Target, a RelE/ParE family toxin of a type II toxin-antitoxin system from Polaribacter: MVTSISIVWSDKAKADLRYIHDRILDRTKSRNNAKNVKLDILHASKNIEFVEQYQVDEFLGKPFRRIIVRHFKLIYFVESKSSIIILEVFDSYRNPIEIRR

Starting minibinder: QDDDDYEFAGLSRELERAFKSPETALGFLRAFADIIRARRRRGRPPSPRALAMHRFLAGVYRRRRRQ

Predicted starting complex, target first:
């Protein structure tokens, strides 16, 4: 039985997701495409079964971990054994390492 | 017990280097502050780990802002 993990989205991460959705909608003129990308990101965050399931982020290092969905990266922080905080979502194609931090 | 790759005391130099600019540290600081504030409004106790990271990021932001 999978233990429920609380997934907390920061206001910044919510705004990031909205920006990604709106950018895709503007570029493709497809509401379905923008919606499906947003849903894929949300589904990936919900599939977590253990708070340490995903790798430590290569650029930030410990204690930040990341989930990769398509070409997007979700940065999260382990708050407890049953809770993570999503801090940031970004497009890895548009954020090269020297710009990112 | 917390995960070993979660030790703030052992990582403070490396973690501070990851926040080279005050704007980056401020972004994460605001994220934690908003979550802590929202939980207080609902009468929930703050998470010790989230409070510790918030304090760490506040220190990083202050040091970077002065440089």

The site is a hydrophobic patch formed by the target's strand residues F77, I85 and L87 and loop residues L60, P63 and F64. Charged residues ring it, including K12, E79, E88, R100 and R101. The binder covers it with three helices. Nothing here is measured: all structures and effects on binding are predictions from a model. Mutations are always in the binder, and the residues they touch belong to the target.

The first variant combines Y6->I, L15->H and I35->Y. Y6 has no steady contact, L15 rests on target P63 and F64, and I35 lies against V8, S10 and I85. This variant is predicted to bind worse than the starting design. H15 hydrogen-bonds to the backbone of L60 and K62, Y35 shifts toward E79, and binder F8 and L11 lose their contacts. The new polar bonds may not repay the lost hydrophobic packing.

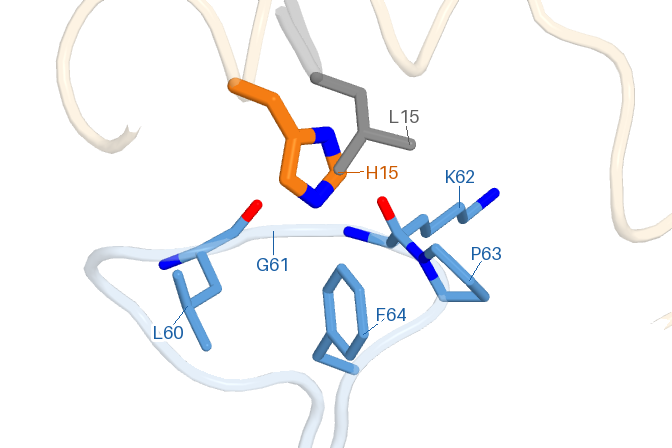
L15->H beside target L60, K62, P63 and F64, with the old side chain gray, the new one orange and target residues blue. Each close-up shows one of several predicted models, with close polar atoms joined by dashes; the discussion ignores those that don't recur across predictions.

Next come D5->E, F28->Y and A31->I. D5 has no steady contact, while in helix 2, F28 touches target L60, F64, L87 and E88, and A31 grazes S10 and L87. In silico, these mutations should raise affinity, and all are carried into the working design. Y28 keeps the ring's contacts and adds a hydrogen bond to E88, while I31 fills out against K12 and L87. Either could explain the gain; E5 stays clear of the target.

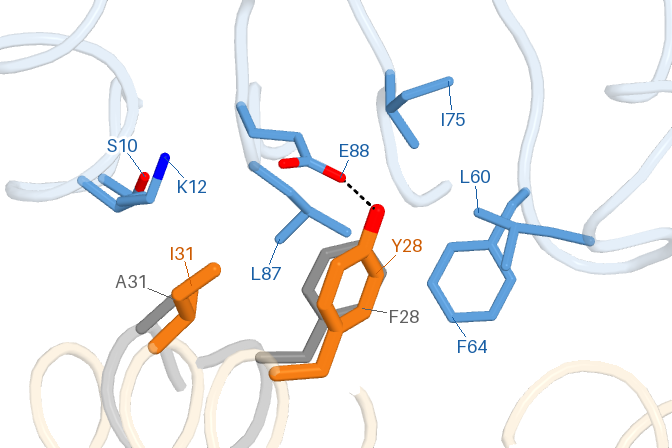
F28->Y and A31->I with target K12, L60, F64, L87 and E88.

D4->Y replaces a residue near the binder's N-terminus that has no stable partner. Predicted association is on par with the working design, which is retained. Y4 finds no lasting contact either, so the ring appears to add nothing.

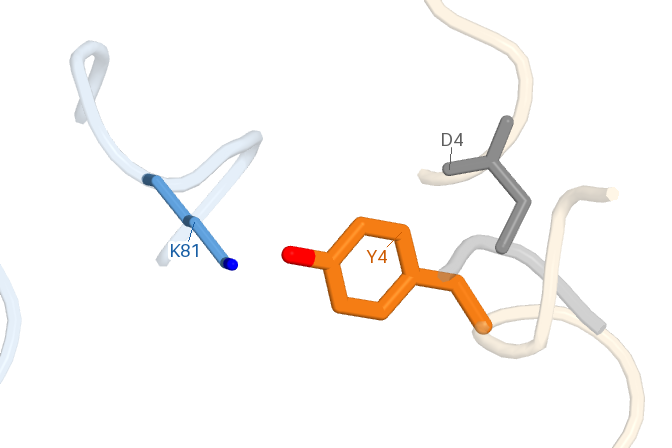
D4->Y with target K81.

Another variant brings together A18->L, Y28->F and R39->E. A18 touches target L60, Y28 bonds to E88, and R39 forms a salt bridge with E79. It is expected to bind far worse than the working design. L18 adds contact with F59, but F28 loses both E88 and L87, and E39 has no partner. Removing both links to acidic residues, and putting an acid near E79, plausibly outweighs the extra packing.

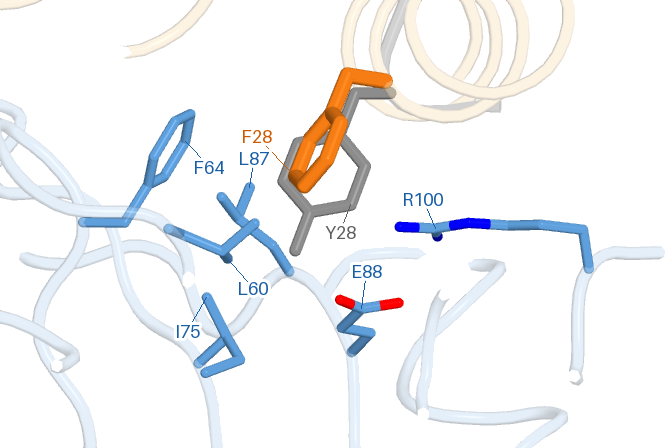
Y28->F with target L60, F64, L87 and E88.

G27->H adds a side chain at a helix 2 position with no steady contact. In silico, it should raise affinity, and it joins the working design. H27 hydrogen-bonds to target E88 and leans on R100. The likely benefit is a hydrogen-bond donor reaching the acid where glycine offers none.

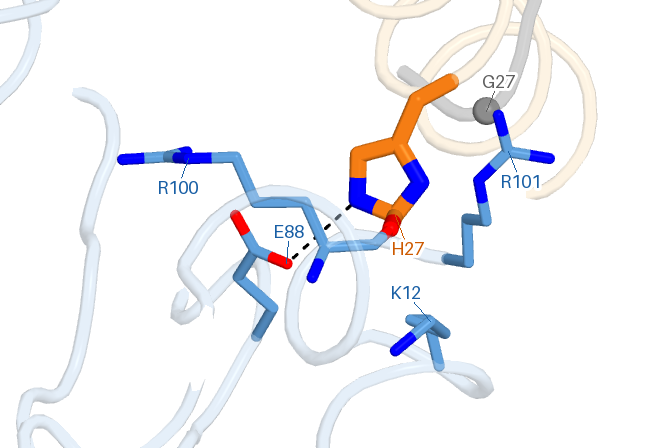
G27->H with target K12, E88, R100 and R101.

F19->Y adds a hydroxyl to a loop residue lying on target L60 and F64. The model disfavors association relative to the working design. Y19 touches F59 and L60 but leaves F64, and binder A18 loses L60. A larger, more polar ring may sit awkwardly on this nonpolar surface.

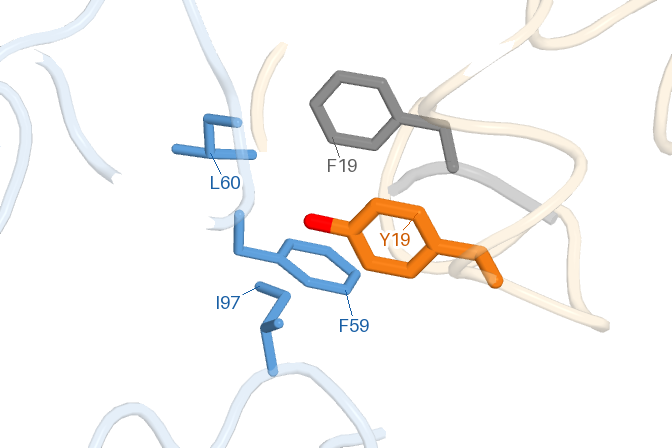
F19->Y with target F59 and L60, the old binder laid onto the new pose.

D4->Y returns with E14->L and R49->Q. D4 and E14 lack steady contacts, whereas R49, in helix 3, lies along target P63, F77 and E79 and hydrogen-bonds to the V78 backbone. The combination is predicted to bind worse than the working design. Y4 now reaches a patch around V78 and K81 and bonds to E52, while L14 stays unengaged. The shorter Q49 loses P63 and the backbone bond, a plausible cause since D4->Y alone is modelled as neutral.

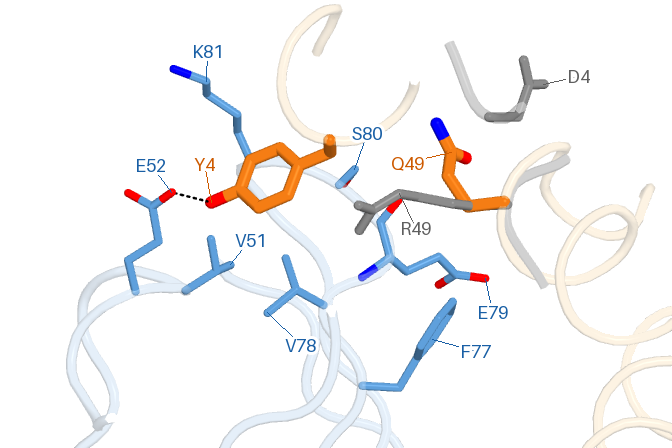
R49->Q and D4->Y with target E52, F77, V78, E79 and K81.

Consider A18->E, F32->I and R49->L. A18 touches target L60, F32 sits on F64, F77 and L87, and R49 holds the V78 backbone. In silico, this set should lower affinity sharply. E18 has no steady partner, I32 keeps only F77, and L49 merely brushes the strand. Leucine cannot donate arginine's hydrogen bond, but with all three positions losing contact, the cost cannot be apportioned.

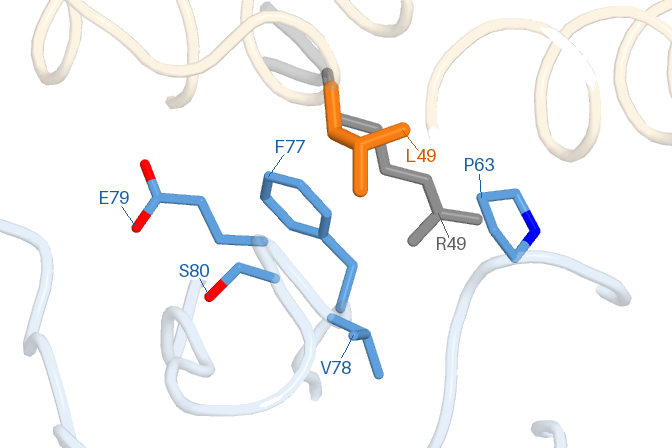
R49->L with target P63, F77, V78 and E79.

F8->R, L11->G and F19->Y alter helix 1 and the loop after it, where the old residues touch target P63, K62, and L60 with F64, respectively. Association is predicted to be less favorable than for the working design. R8 and G11 make no steady contact, and Y19 keeps only L60. Since F19->Y alone is predicted to be unfavorable, the cost of the other mutations is unclear.

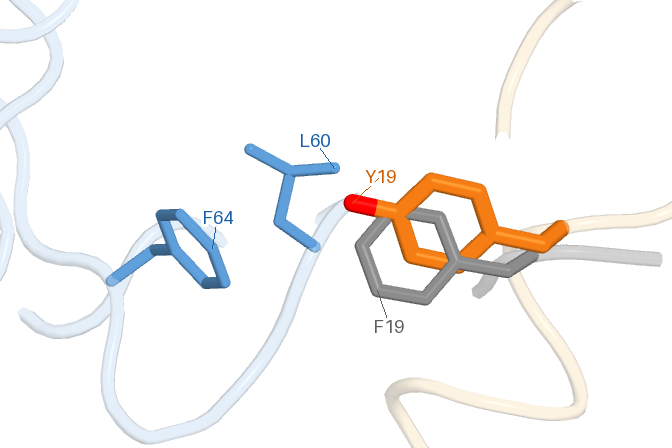
F19->Y with target L60 and F64.

The next variant carries H27->E, R39->N and A50->G. H27 bonds to target E88, R39 pairs with E79, and A50 lightly touches F77 and E79. Its modelled binding is far weaker than that of the working design. E27 gains salt bridges to K12 and R100 but sits close to the like-charged E88, while N39 scarcely reaches E79 and G50 only grazes F77. Satisfying the two acids may matter more than pairing with the basic residues.

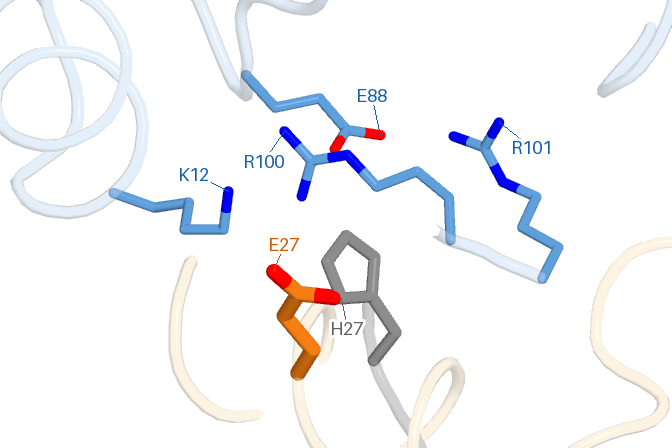
H27->E with target K12, E88, R100 and R101.

F32->Y, I35->F and M53->Y all enlarge side chains facing the patch. F32 touches target F64, F77 and L87, I35 touches S10 and I85, and M53 touches P63, F64 and F77. In silico, affinity should fall steeply. The model cannot place this binder with confidence, so its contacts are unknown. Overcrowding is a reasonable guess.

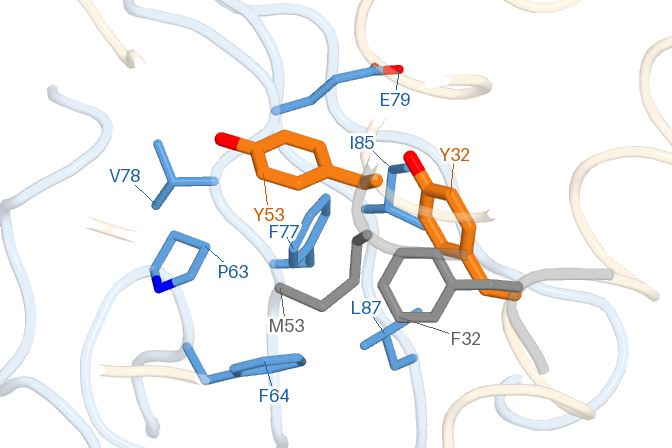
F32->Y and M53->Y with target P63, F64, F77 and L87.

I35->V trims a methyl group from the side chain lying on target S10 and I85. Computed association matches the working design, which keeps isoleucine. V35 holds the same partners, suggesting that the extra methyl contributes little.

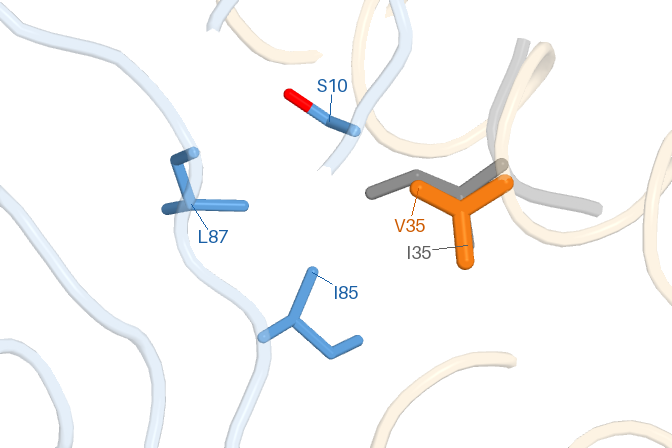
I35->V with target S10, I85 and L87.

F32->L, I35->P and R49->S change the ring on target F64, F77 and L87, the side chain on S10 and I85, and the arginine bonded to V78. This variant is predicted to bind far worse than the working design. L32 retains only L87 and P35 only I85, while S49 bonds to the E79 backbone but loses P63, F77 and V78. Packing thins throughout, and proline may also distort helix 2.

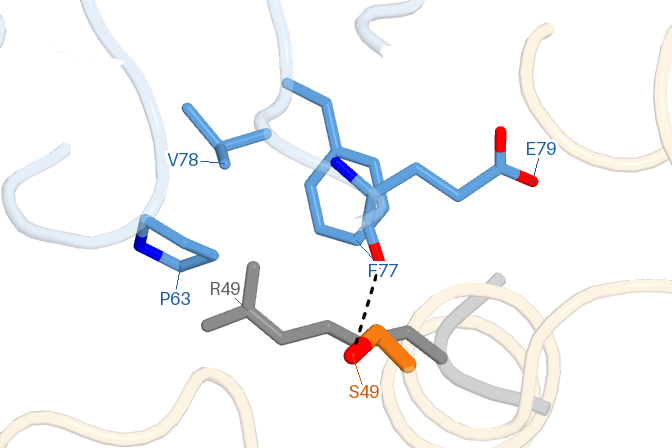
R49->S with target P63, F77, V78 and E79.

Now take F19->L, R39->K and A50->G. F19 covers target L60 and F64, R39 pairs with E79, and A50 has only glancing contacts. In silico, these mutations should leave affinity about unchanged, and none is adopted. K39 preserves the salt bridge, so either positive side chain seems to serve. L19 has no steady contact, though binder L15 and A18 gain packing that may compensate. G50 is tolerated here, making it a less likely cause of the earlier drop.

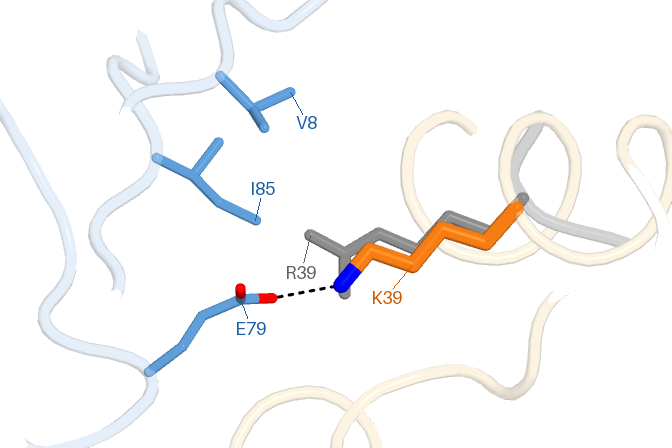
R39->K with target V8, E79 and I85.

F19->V, H27->K and F32->M replace the ring on target L60 and F64, the donor to E88, and the ring on F64, F77 and L87. The model favors association over the working design, and all three are carried forward. K27 forms a salt bridge with E88 despite the nearby positive R100, V19 keeps F64, and M32 moves to I85. The pose shifts, bringing binder L11 onto P63 and F77, and binder E14 onto K62. The salt bridge and the new seating may both help, but no mutation is isolated.

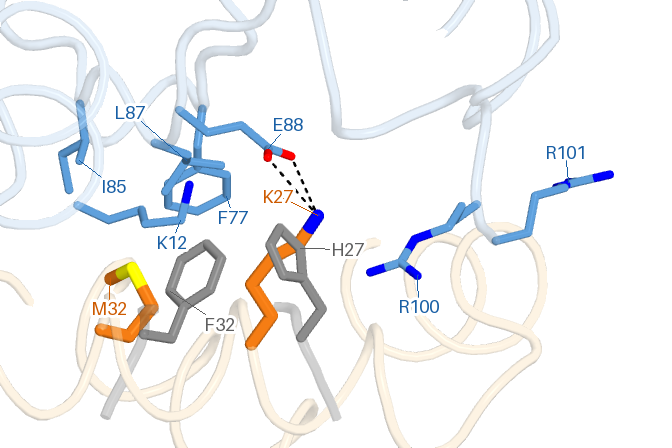
H27->K and F32->M with target F77, I85, L87, E88 and R100.

A50->S adds a hydroxyl to a residue that now rests on target E79. The variant is expected to bind about the same, and the working design keeps alanine. S50 hydrogen-bonds to E79, but that bond may only replace one to water.

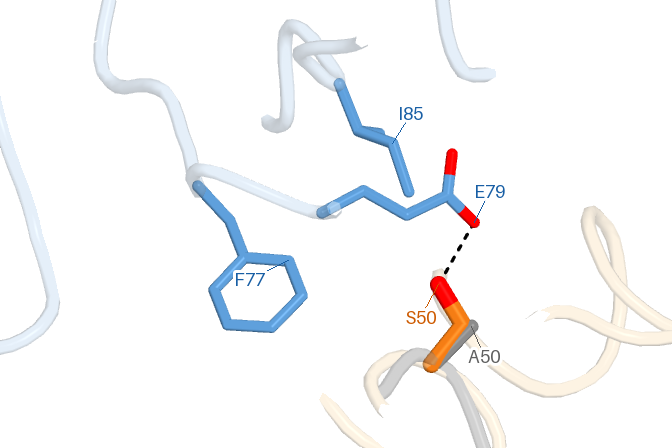
A50->S with target F77, E79 and I85.

K20->L changes a loop residue that lies against target R101 and shares a backbone hydrogen bond with it. In silico, it should lower affinity greatly, so lysine stays. L20 turns to F64 and lets go of R101, and binder R17 loses its own backbone bond to R101. Leucine may draw the loop toward the hydrophobic patch and away from the target's C-terminus.

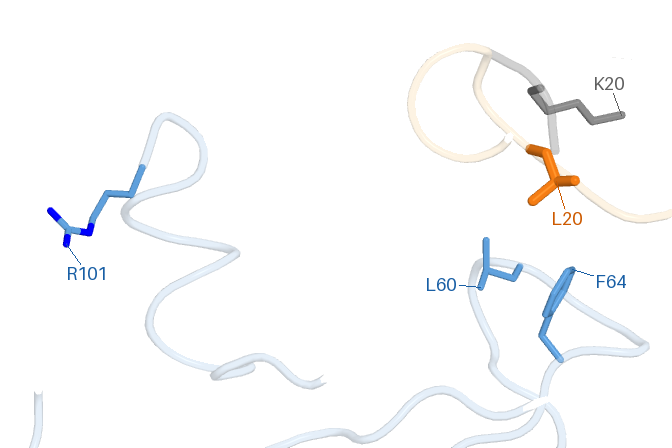
K20->L with target L60, F64 and R101.

The best design carries D5->E, F19->V, G27->K, F28->Y, A31->I and F32->M. It is predicted to bind far better than the start, with a confidently modelled interface.

Final sequence: QDDDEYEFAGLSRELERAVKSPETALKYLRIMADIIRARRRRGRPPSPRALAMHRFLAGVYRRRRRQ

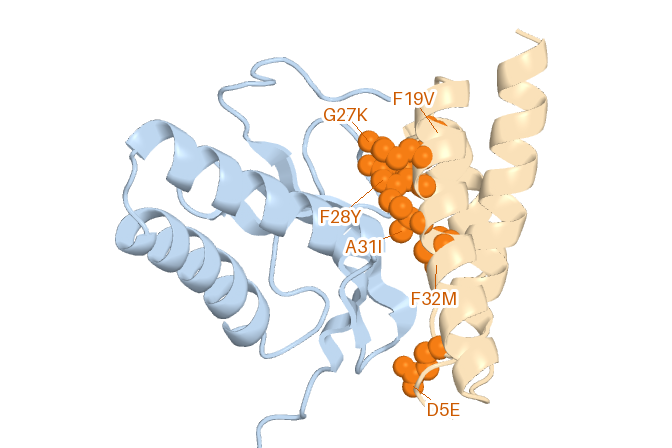
The final complex, with the target pale blue, the binder pale orange and side chains that differ from the start as orange spheres.

For this target, the predictions favor hydrophobic cover with polar anchors at the rim. Binder L11, L15, V19 and M53 cover target P63, F64 and F77, while I31, M32 and I35 (or valine) cover I85 and L87. Target E88 is best served by tyrosine at binder position 28 and a donor at 27, lysine in the best design. Target E79 calls for arginine or lysine at 39. Binder R49 reaches the target's V78 backbone, and the loop around binder K20 holds target R101.

The predictions argue against tyrosine at 19 and leucine at 20, each unfavorable alone. From combined mutations, and so less certainly, they also discourage acids at 27 or 39, shorter side chains at 49, proline at 35, and added bulk at 32, 35 and 53 together.